Substitutions in an antibody Fv against a YdhG-like domain-containing protein

The target, a YdhG-like domain-containing protein: MAGAQDPEAVLAAIALWPEPDRSLALRLHALVQEAAPHLTLRLWYGMPAYALKGKVVCFFQPAHRFKTRYATLGFTDQARLDQGRMWPVAFALKDLGLEEEAQVQALLRRAVG

The starting Fv: VH: QVQLQESGPGLVKPSETLSLTCTVSGFSISDYNLHWVRQAPGKGLEWLGVIVGAGLAYYNTPFTSRLTISVDTSKNQFSLKLSSVTAADTAVYYCARDSDEAIDHWGQGTLVTVSS VL: EIVLTQSPDFQSVTPKEKVTITCRASQSVSSYLHWYQQKPDQSPKLLIKHASTLESGIPSRFSGSGSGTDFTLTINSLEAEDAATYYCQQAYFLPLTFGQGTKLEIK

Predicted complex (target, then binder):
Amino acid sequence: MAGAQDPEAVLAAIALWPEPDRSLALRLHALVQEAAPHLTLRLWYGMPAYALKGKVVCFFQPAHRFKTRYATLGFTDQARLDQGRMWPVAFALKDLGLEEEAQVQALLRRAVG
Amino acid sequence: QVQLQESGPGLVKPSETLSLTCTVSGFSISDYNLHWVRQAPGKGLEWLGVIVGAGLAYYNTPFTSRLTISVDTSKNQFSLKLSSVTAADTAVYYCARDSDEAIDHWGQGTLVTVSS
Amino acid sequence: EIVLTQSPDFQSVTPKEKVTITCRASQSVSSYLHWYQQKPDQSPKLLIKHASTLESGIPSRFSGSGSGTDFTLTINSLEAEDAATYYCQQAYFLPLTFGQGTKLEIK
């Protein structure tokens, strides 16, 4: 069995990441556990991802590995974020203050809703 | 029965865009990650990219400026466009499906030759 | 980029012998390492997924082992139809990469 599907192994891998990706990914994990506790952490192409019934709902794209200016919180079409004719599915994360954490929690609750 | 089939022109002129379509049956493309892989004559396998949920695509580094992978869920098809081709892009092109990050089904492949 | 190096590049083998092919990754890929068989003029076919799980429909003479950086594909009594090129592929981290291939021919 692939050890990358064990949440503890994924968290151990994240702990070796450079900042700010490490702190952002760990904080996102805590927010997912609170707002969407039925999602299961796994590794998905090197990204921490949160799945329901084996289907990825959201994922964290680390800036250091993708060589981007910021990390990304992304949502797949398994996320129930539909609203009107257009809605956001990807968010830049540079830091997570109280306001940003509240927004992320609301997104997570809607995605699994 | 799961099947994937590549289609498109077998001959493309240098500097033009290579365009291929993969038509699938036996599964919905929205349920799986979908790949393009190529193989130059007599050479090994080269991963080009993957498209995952909601049309989110990731490309191999040399192709990030030239390659687009897209889906059409209404036709159960996904496609490849590779711009500004040269003779080095001559290859057999495969579309493929993965389950749990292992590519479990491959198309038959289609040879695309880049030549004047 | 995770580089996969297979050994040997080529091997001429006798039927019924045991064949071992290795794949070494430049950094850990955990168990996200797969093996494919490609016969001449055919598409690749998945043999072993996640280092050691035999794909449905693949003969039991094929097996895989390893984790981290060192992986082995074993053919435990080679059949004539096993003449092919074998590729390892990691799916642990993007971009996905293949080994350079190992060609097996029958003596």
């Amino acid at each position: 069995m692939a050890g990358a599907q064990d949440p503890e192994a994924v968290l151990a891998a994240i702990a070796l990441w450079p900042e700010p990706d490490r702190s952002l990914a760990l904080r996102l994990h805590a927010l997912v556990q609170e707002a969407a506790p039925h999602l299961t952490l796994r590794l998905w192409y090197g990204m921490p991802a949160y799945a329901l019934k084996g289907k990825v709902v959201c994922f964290f794209q680390p800036a250091h590995r993708f060589k981007t200016r910021y990390a990304t919180l992304g949502f797949t079409d398994q996320a129930r974020l539909d609203q009107g004719r257009m809605w956001p599915v990807a968010f830049a994360l540079k830091d997570l203050g109280l306001e940003e954490e509240a927004q992320v929690q609301a997104l997570l609750r809607r995605a699994v809703g | 029965q799961v099947q994937l089939q590549e289609s498109g022109p077998g001959l493309v002129k240098p500097s033009e865009t290579l365009s291929l379509t993969c038509t699938v049956s036996g599964f919905s493309i929205s349920d799986y990650n979908l790949h393009w892989v190529r193989q130059a004559p007599g050479k090994g396998l080269e991963w080009l990219g993957v498209i995952v949920g909601a049309g989110l695509a990731y490309y191999n580094t040399p192709f990030t400026s030239r390659l687009t992978i897209s889906v059409d869920t209404s036709k159960n098809q996904f496609s490849l466009k590779l711009s500004s081709v040269t003779a080095a892009d001559t290859a057999v092109y495969y579309c493929a499906r993965d389950s749990d990050e292992a590519i479990d089904h491959w198309g038959q492949g289609t040879l695309v030759t880049v030549s004047s | 980029e995770i580089v996969l190096t297979q050994s040997p590049d080529f091997q001429s083998v006798t039927p019924k012998e045991k064949v071992t092919i290795t794949c070494r990754a430049s950094q850990s890929v955990s168990s996200y390492l797969h093996w494919y068989q490609q016969k001449p003029d055919q598409s690749p076919k998945l043999l072993i997924k996640h280092a050691s799980t035999l794909e449905s429909g693949i003969p039991s003479r094929f097996s895989g082992s390893g984790s981290g950086t060192d992986f082995t594909l074993t053919i435990n009594s080679l059949e004539a139809e096993d003449a092919a090129t074998y590729y390892c592929q990691q799916a642990y981290f993007l971009p996905l990469t293949f080994g350079q291939g190992t060609k097996l021919e029958i003596k």

The site centred on target Arg42 through Met47, with Phe59, Gln61 and the helical Arg65 and Phe66. Target loops bearing Ala4 and Asp77 flanked it. Numbering is sequential along each chain, not by an antibody scheme. All structures and binding changes were computed, not measured in the lab. Each round started from the best design so far, called the template.

Round 1 put serine in place of heavy-chain Glu101 and tyrosine in place of light-chain Phe93. The glutamate had formed a salt bridge with target Arg42 and rested against Tyr45; the phenylalanine had touched target Gly46 and Arg65. With the template as the baseline, the pair sharply lowered predicted affinity and was dropped. No reliable complex emerged, and the two effects could not be separated.

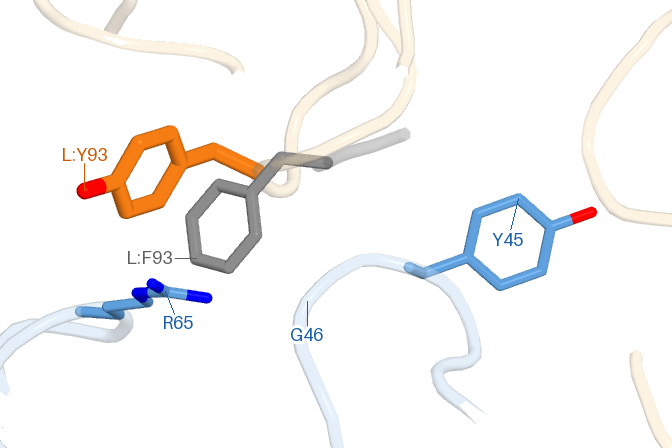
Tyrosine (orange) in place of light-chain Phe93 (gray), with target Tyr45, Gly46 and Arg65 (blue). In every panel, a dashed line is a polar contact in that particular model; only those that persist from model to model count as bonds in the text.

Round 2 tried only serine in place of heavy-chain Glu101, the CDR-H3 partner of target Arg42. Our model estimated that this greatly diminished binding. Again the Fv could not be placed with confidence. Short, uncharged serine presumably could not replace the salt bridge.

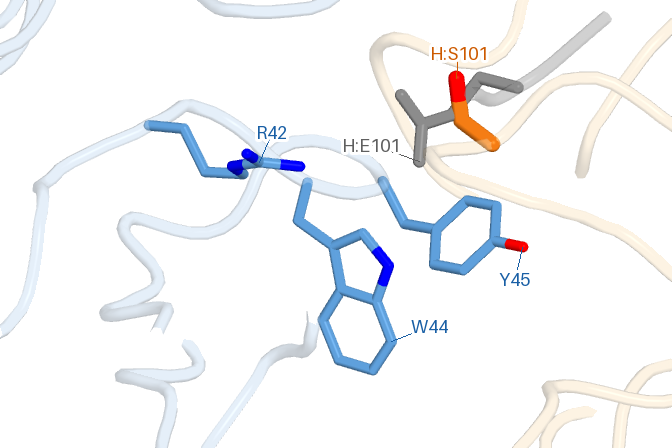
Serine in place of heavy-chain Glu101, with target Arg42, Trp44 and Tyr45.

Round 3 put phenylalanine in place of light-chain Leu94, which lay in CDR-L3 against target Tyr45 and Phe66. For predicted binding, this was beneficial, and it entered the template. The ring kept both partners, probably filling the space between these aromatics better, although heavy-chain Tyr58 lost contact with target Met47.

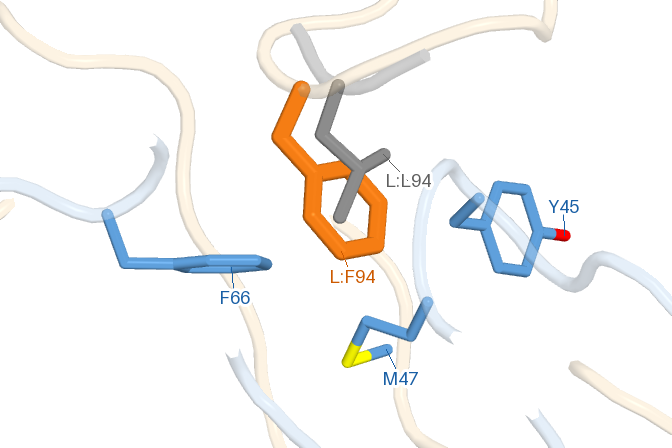
Phenylalanine in place of light-chain Leu94, with target Tyr45, Met47 and Phe66.

Round 4 put isoleucine in place of light-chain Phe93, which now touched target Gly46, Arg65 and Phe66. The variant was expected to bind less tightly and was set aside. Isoleucine reached only target Arg65, suggesting that a branched chain covered this surface less well than a flat ring.

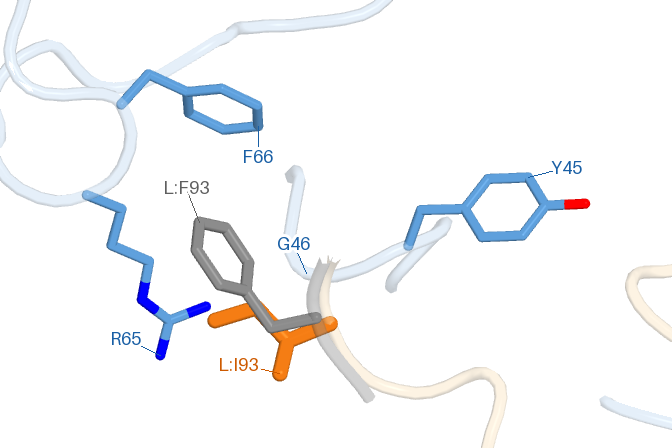
Isoleucine in place of light-chain Phe93, with target Gly46, Arg65 and Phe66.

Round 5 altered CDR-H1, with arginine in place of heavy-chain Ser30 and aspartate in place of heavy-chain Asn33. In the template, the serine had grazed target Asp77 and Gln78, and the asparagine target Trp44 and Tyr45. Against that baseline, the pair raised predicted affinity, and both were kept. The arginine formed a salt bridge with target Asp77, while the aspartate hydrogen-bonded to target Trp44 and Tyr45 and leaned on the latter. Either substitution could have supplied the gain.

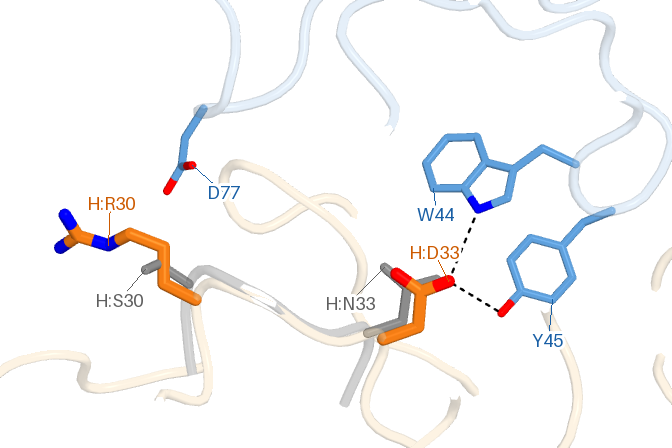
Arginine and aspartate in place of heavy-chain Ser30 and Asn33, with target Trp44, Tyr45 and Asp77.

Round 6 put serine in place of heavy-chain Ala54, a CDR-H2 residue resting on target Asp77. Our model estimated that binding hardly changed, so alanine stayed. Serine only brushed the aspartate, and its hydroxyl apparently added nothing useful.

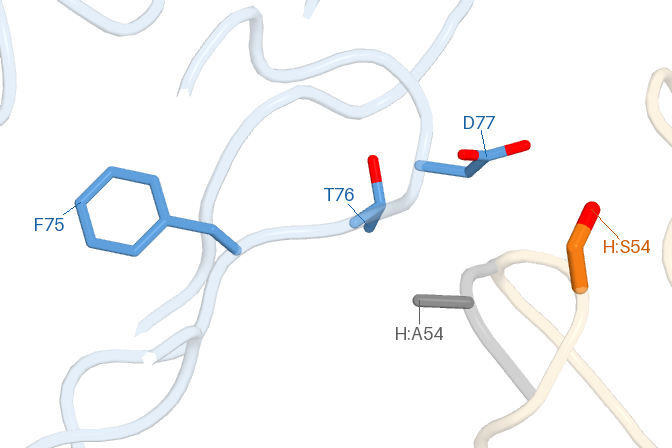
Serine in place of heavy-chain Ala54, with target Phe75, Thr76 and Asp77.

Round 7 put glycine in place of light-chain Phe94, which sat against target Tyr45 and Phe66. As far as modelled binding went, this was severely detrimental. There was no dependable structure to inspect, but removing the side chain likely emptied a hydrophobic contact and may have loosened the loop.

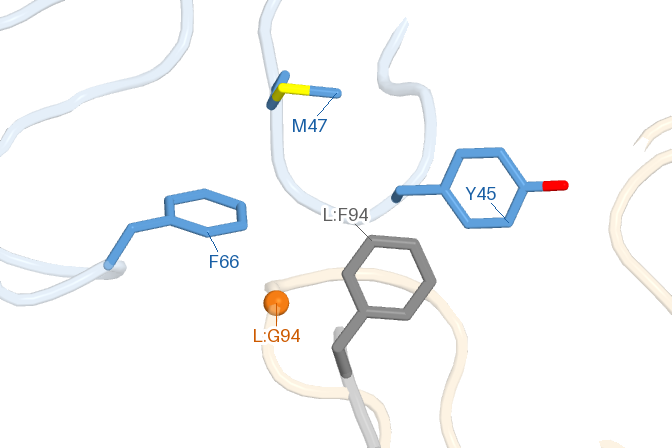
Glycine in place of light-chain Phe94, with target Tyr45, Met47 and Phe66.

Round 8 put histidine in place of light-chain Tyr32 in CDR-L1. The tyrosine had touched target Ala4 and Leu43 and hydrogen-bonded to the former's backbone. The Fv was predicted to bind about as tightly, and the template stood. Histidine merely skimmed target Ala4, Gln5 and Leu43, and heavy-chain Glu101 lost its salt bridge to target Arg42 and its packing with Tyr45. The contacts did not explain why these losses were tolerated.

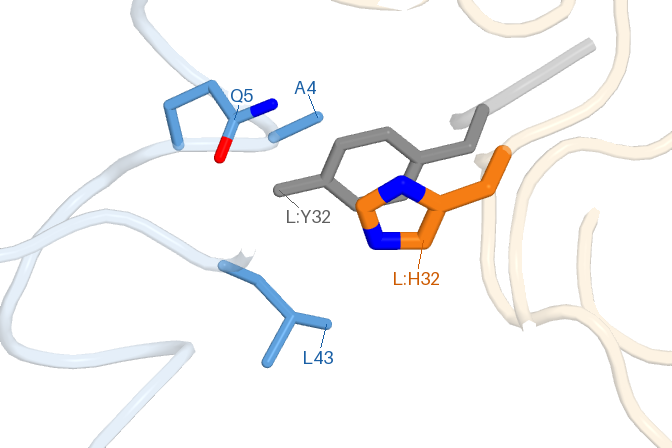
Histidine in place of light-chain Tyr32, with target Ala4, Gln5 and Leu43.

Round 9 put leucine in place of heavy-chain Asp33, the hydrogen-bond partner of target Trp44 and Tyr45. Predicted affinity stayed near baseline, and aspartate was retained. Leucine lay against both rings, perhaps trading polar for nonpolar contact. Heavy-chain Ala54 gained a backbone hydrogen bond to target Asp77, while heavy-chain Arg30 lost its salt bridge and light-chain Tyr32 lost part of its hold.

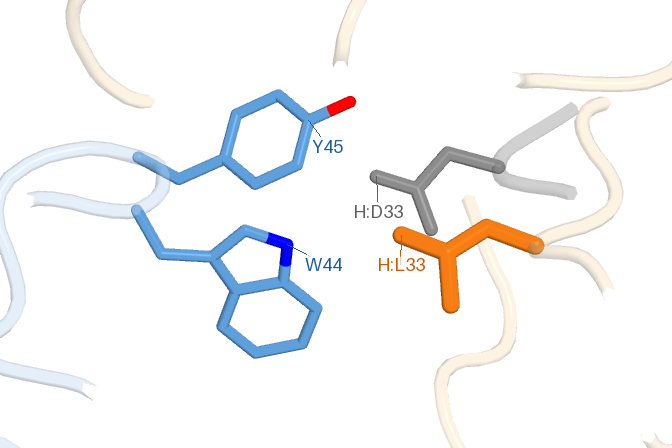
Leucine in place of heavy-chain Asp33, with target Trp44 and Tyr45.

Round 10 put arginine in place of heavy-chain Gly53, which had scarcely reached target Thr76 and Asp77. Our model estimated that this diminished binding. Arginine made only glancing contact with target Trp44 and Asp77 and formed no salt bridge; it was probably too long for the space.

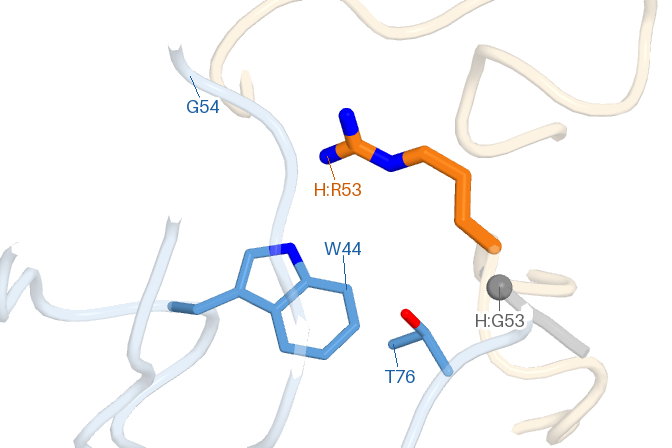
Arginine in place of heavy-chain Gly53, with target Trp44, Gly54 and Thr76.

Round 11 combined threonine in place of heavy-chain Glu101 with tyrosine in place of light-chain Phe93. The glutamate had engaged target Arg42, Trp44 and Tyr45, and the phenylalanine target Gly46, Arg65 and Phe66. For computed binding, the pair was detrimental. Threonine kept only target Tyr45. Tyrosine gained a hydrogen bond to target Arg65 but left Phe66, and light-chain Tyr32 bonded to target Gln5. The missing charge was a plausible cause, though not isolated here.

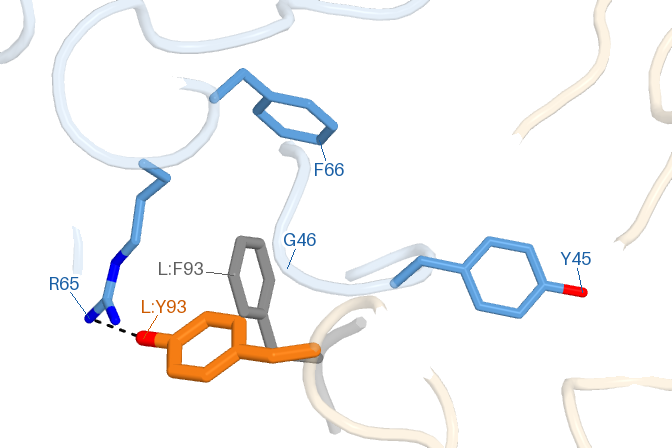
Tyrosine in place of light-chain Phe93, with target Gly46, Arg65 and Phe66.

Round 12 put tyrosine in place of light-chain Phe94, the neighbour of target Tyr45 and Phe66. By the prediction, this left the Fv binding far less tightly. No trustworthy arrangement was found. Possibly the snug site had no room for a hydroxyl at the tip of a rigid ring.

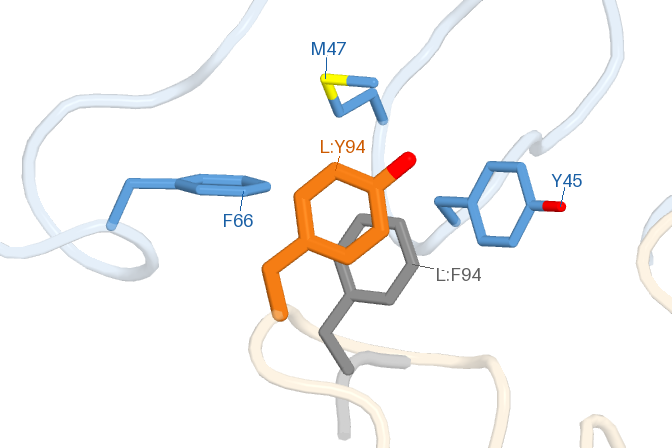
Tyrosine in place of light-chain Phe94, with target Tyr45, Met47 and Phe66.

Round 13 put serine in place of heavy-chain Asp33, which was hydrogen-bonded to target Trp44 and Tyr45. This kept predicted affinity about level, and the template was unchanged. Serine hardly met either ring, suggesting those bonds were dispensable. Light-chain Tyr32 gained a hydrogen bond to target Gln5, and light-chain Phe93 came off target Gly46.

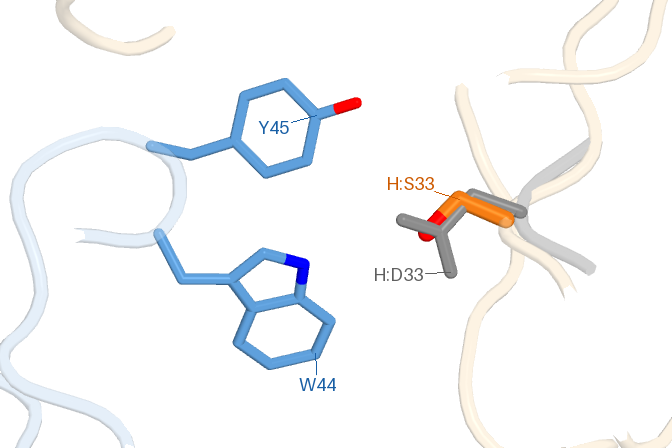
Serine in place of heavy-chain Asp33, with target Trp44 and Tyr45.

Round 14 put isoleucine in place of light-chain Tyr92 and glutamine in place of light-chain Phe94. The tyrosine had touched target Leu43 and shared a backbone hydrogen bond with target Gly46; the phenylalanine had met target Tyr45 and Phe66. Our model estimated that the pair diminished binding. Those contacts persisted, with isoleucine adding target Ala4 and glutamine bonding to the backbone of target Tyr45. Among other shifts, heavy-chain Asp100 lost its salt bridge to target Arg42. A polar amide may have suited the aromatic patch poorly, but neither substitution was tested alone.

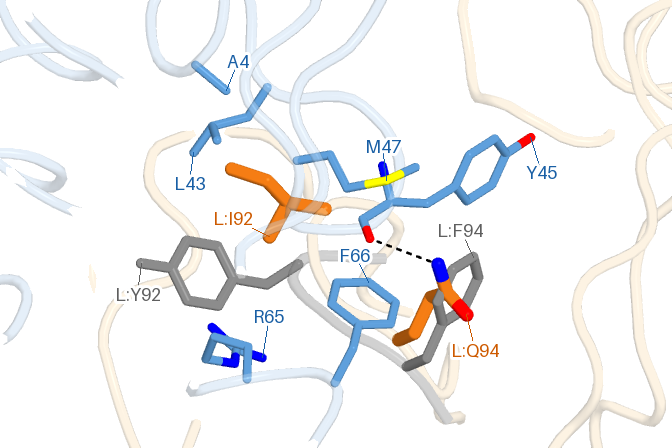
Isoleucine and glutamine in place of light-chain Tyr92 and Phe94, with target Ala4, Leu43, Tyr45 and Phe66.

Round 15 put aspartate in place of heavy-chain Ala54, which abutted target Asp77. In terms of predicted binding, this was detrimental. The contact remained but now brought two negative charges together, and their likely repulsion would explain why neutral serine had been tolerated.

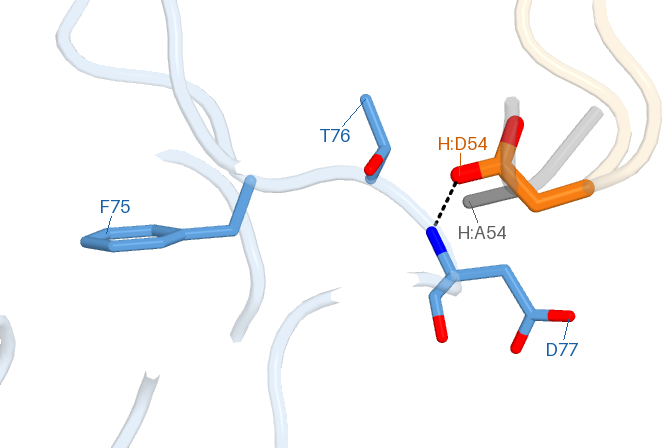
Aspartate in place of heavy-chain Ala54, with target Phe75, Thr76 and Asp77.

Round 16 put serine in place of heavy-chain Gly53, at the fringe of target Thr76 and Asp77. The Fv was expected to bind more tightly and became the template. Serine settled against target Thr76 and hydrogen-bonded to both backbone and side chain of target Asp77, while heavy-chain Arg30 lost its salt bridge there. A small hydrogen-bond donor apparently fitted where arginine had not.

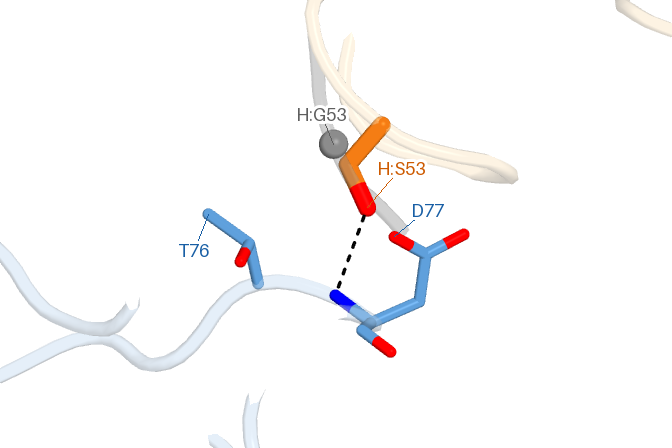
Serine in place of heavy-chain Gly53, with target Thr76 and Asp77.

The best design carried heavy-chain Arg30, Asp33 and Ser53 and light-chain Phe94. It was predicted to bind far better than the starting Fv, with moderate confidence in the modelled interface.

Its sequence: VH: QVQLQESGPGLVKPSETLSLTCTVSGFSIRDYDLHWVRQAPGKGLEWLGVIVSAGLAYYNTPFTSRLTISVDTSKNQFSLKLSSVTAADTAVYYCARDSDEAIDHWGQGTLVTVSS VL: EIVLTQSPDFQSVTPKEKVTITCRASQSVSSYLHWYQQKPDQSPKLLIKHASTLESGIPSRFSGSGSGTDFTLTINSLEAEDAATYYCQQAYFFPLTFGQGTKLEIK

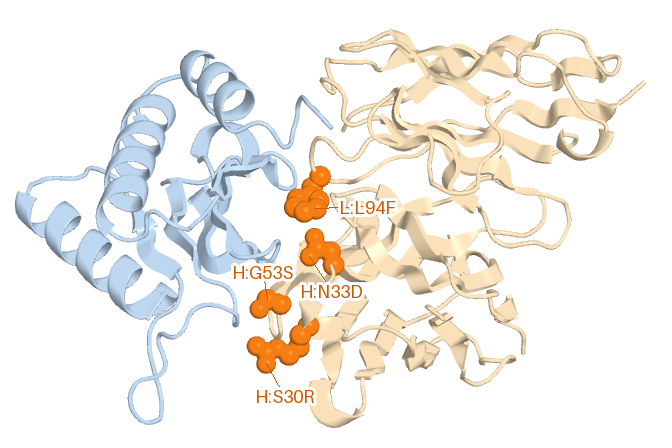
The final complex, with the target pale blue, the Fv pale orange and the side chains that differ from the start as orange spheres.

Overall, the predictions favored a binder that surrounded target Tyr45 and covered target Phe66. Phenylalanine did best at light-chain 94, with leucine workable and glycine and tyrosine the ones to avoid most. It also beat isoleucine at light-chain 93. In CDR-H3, heavy-chain Asp100 and Glu101 paired with target Arg42, and every variant replacing that glutamate fared worse. Heavy-chain Val52, Leu56, Tyr58 and Asp98 and light-chain Leu96 also lined the interface but were never varied.

Beside target Asp77, the predictions favored small, uncharged side chains: serine at heavy-chain 53, avoiding arginine, and alanine or serine at heavy-chain 54, avoiding aspartate. Heavy-chain Arg30 and Asp33 helped as a pair, although the arginine ended with only a backbone hydrogen bond to target Gln78, and leucine or serine could stand in for the aspartate. Light-chain 32 was similarly forgiving of histidine.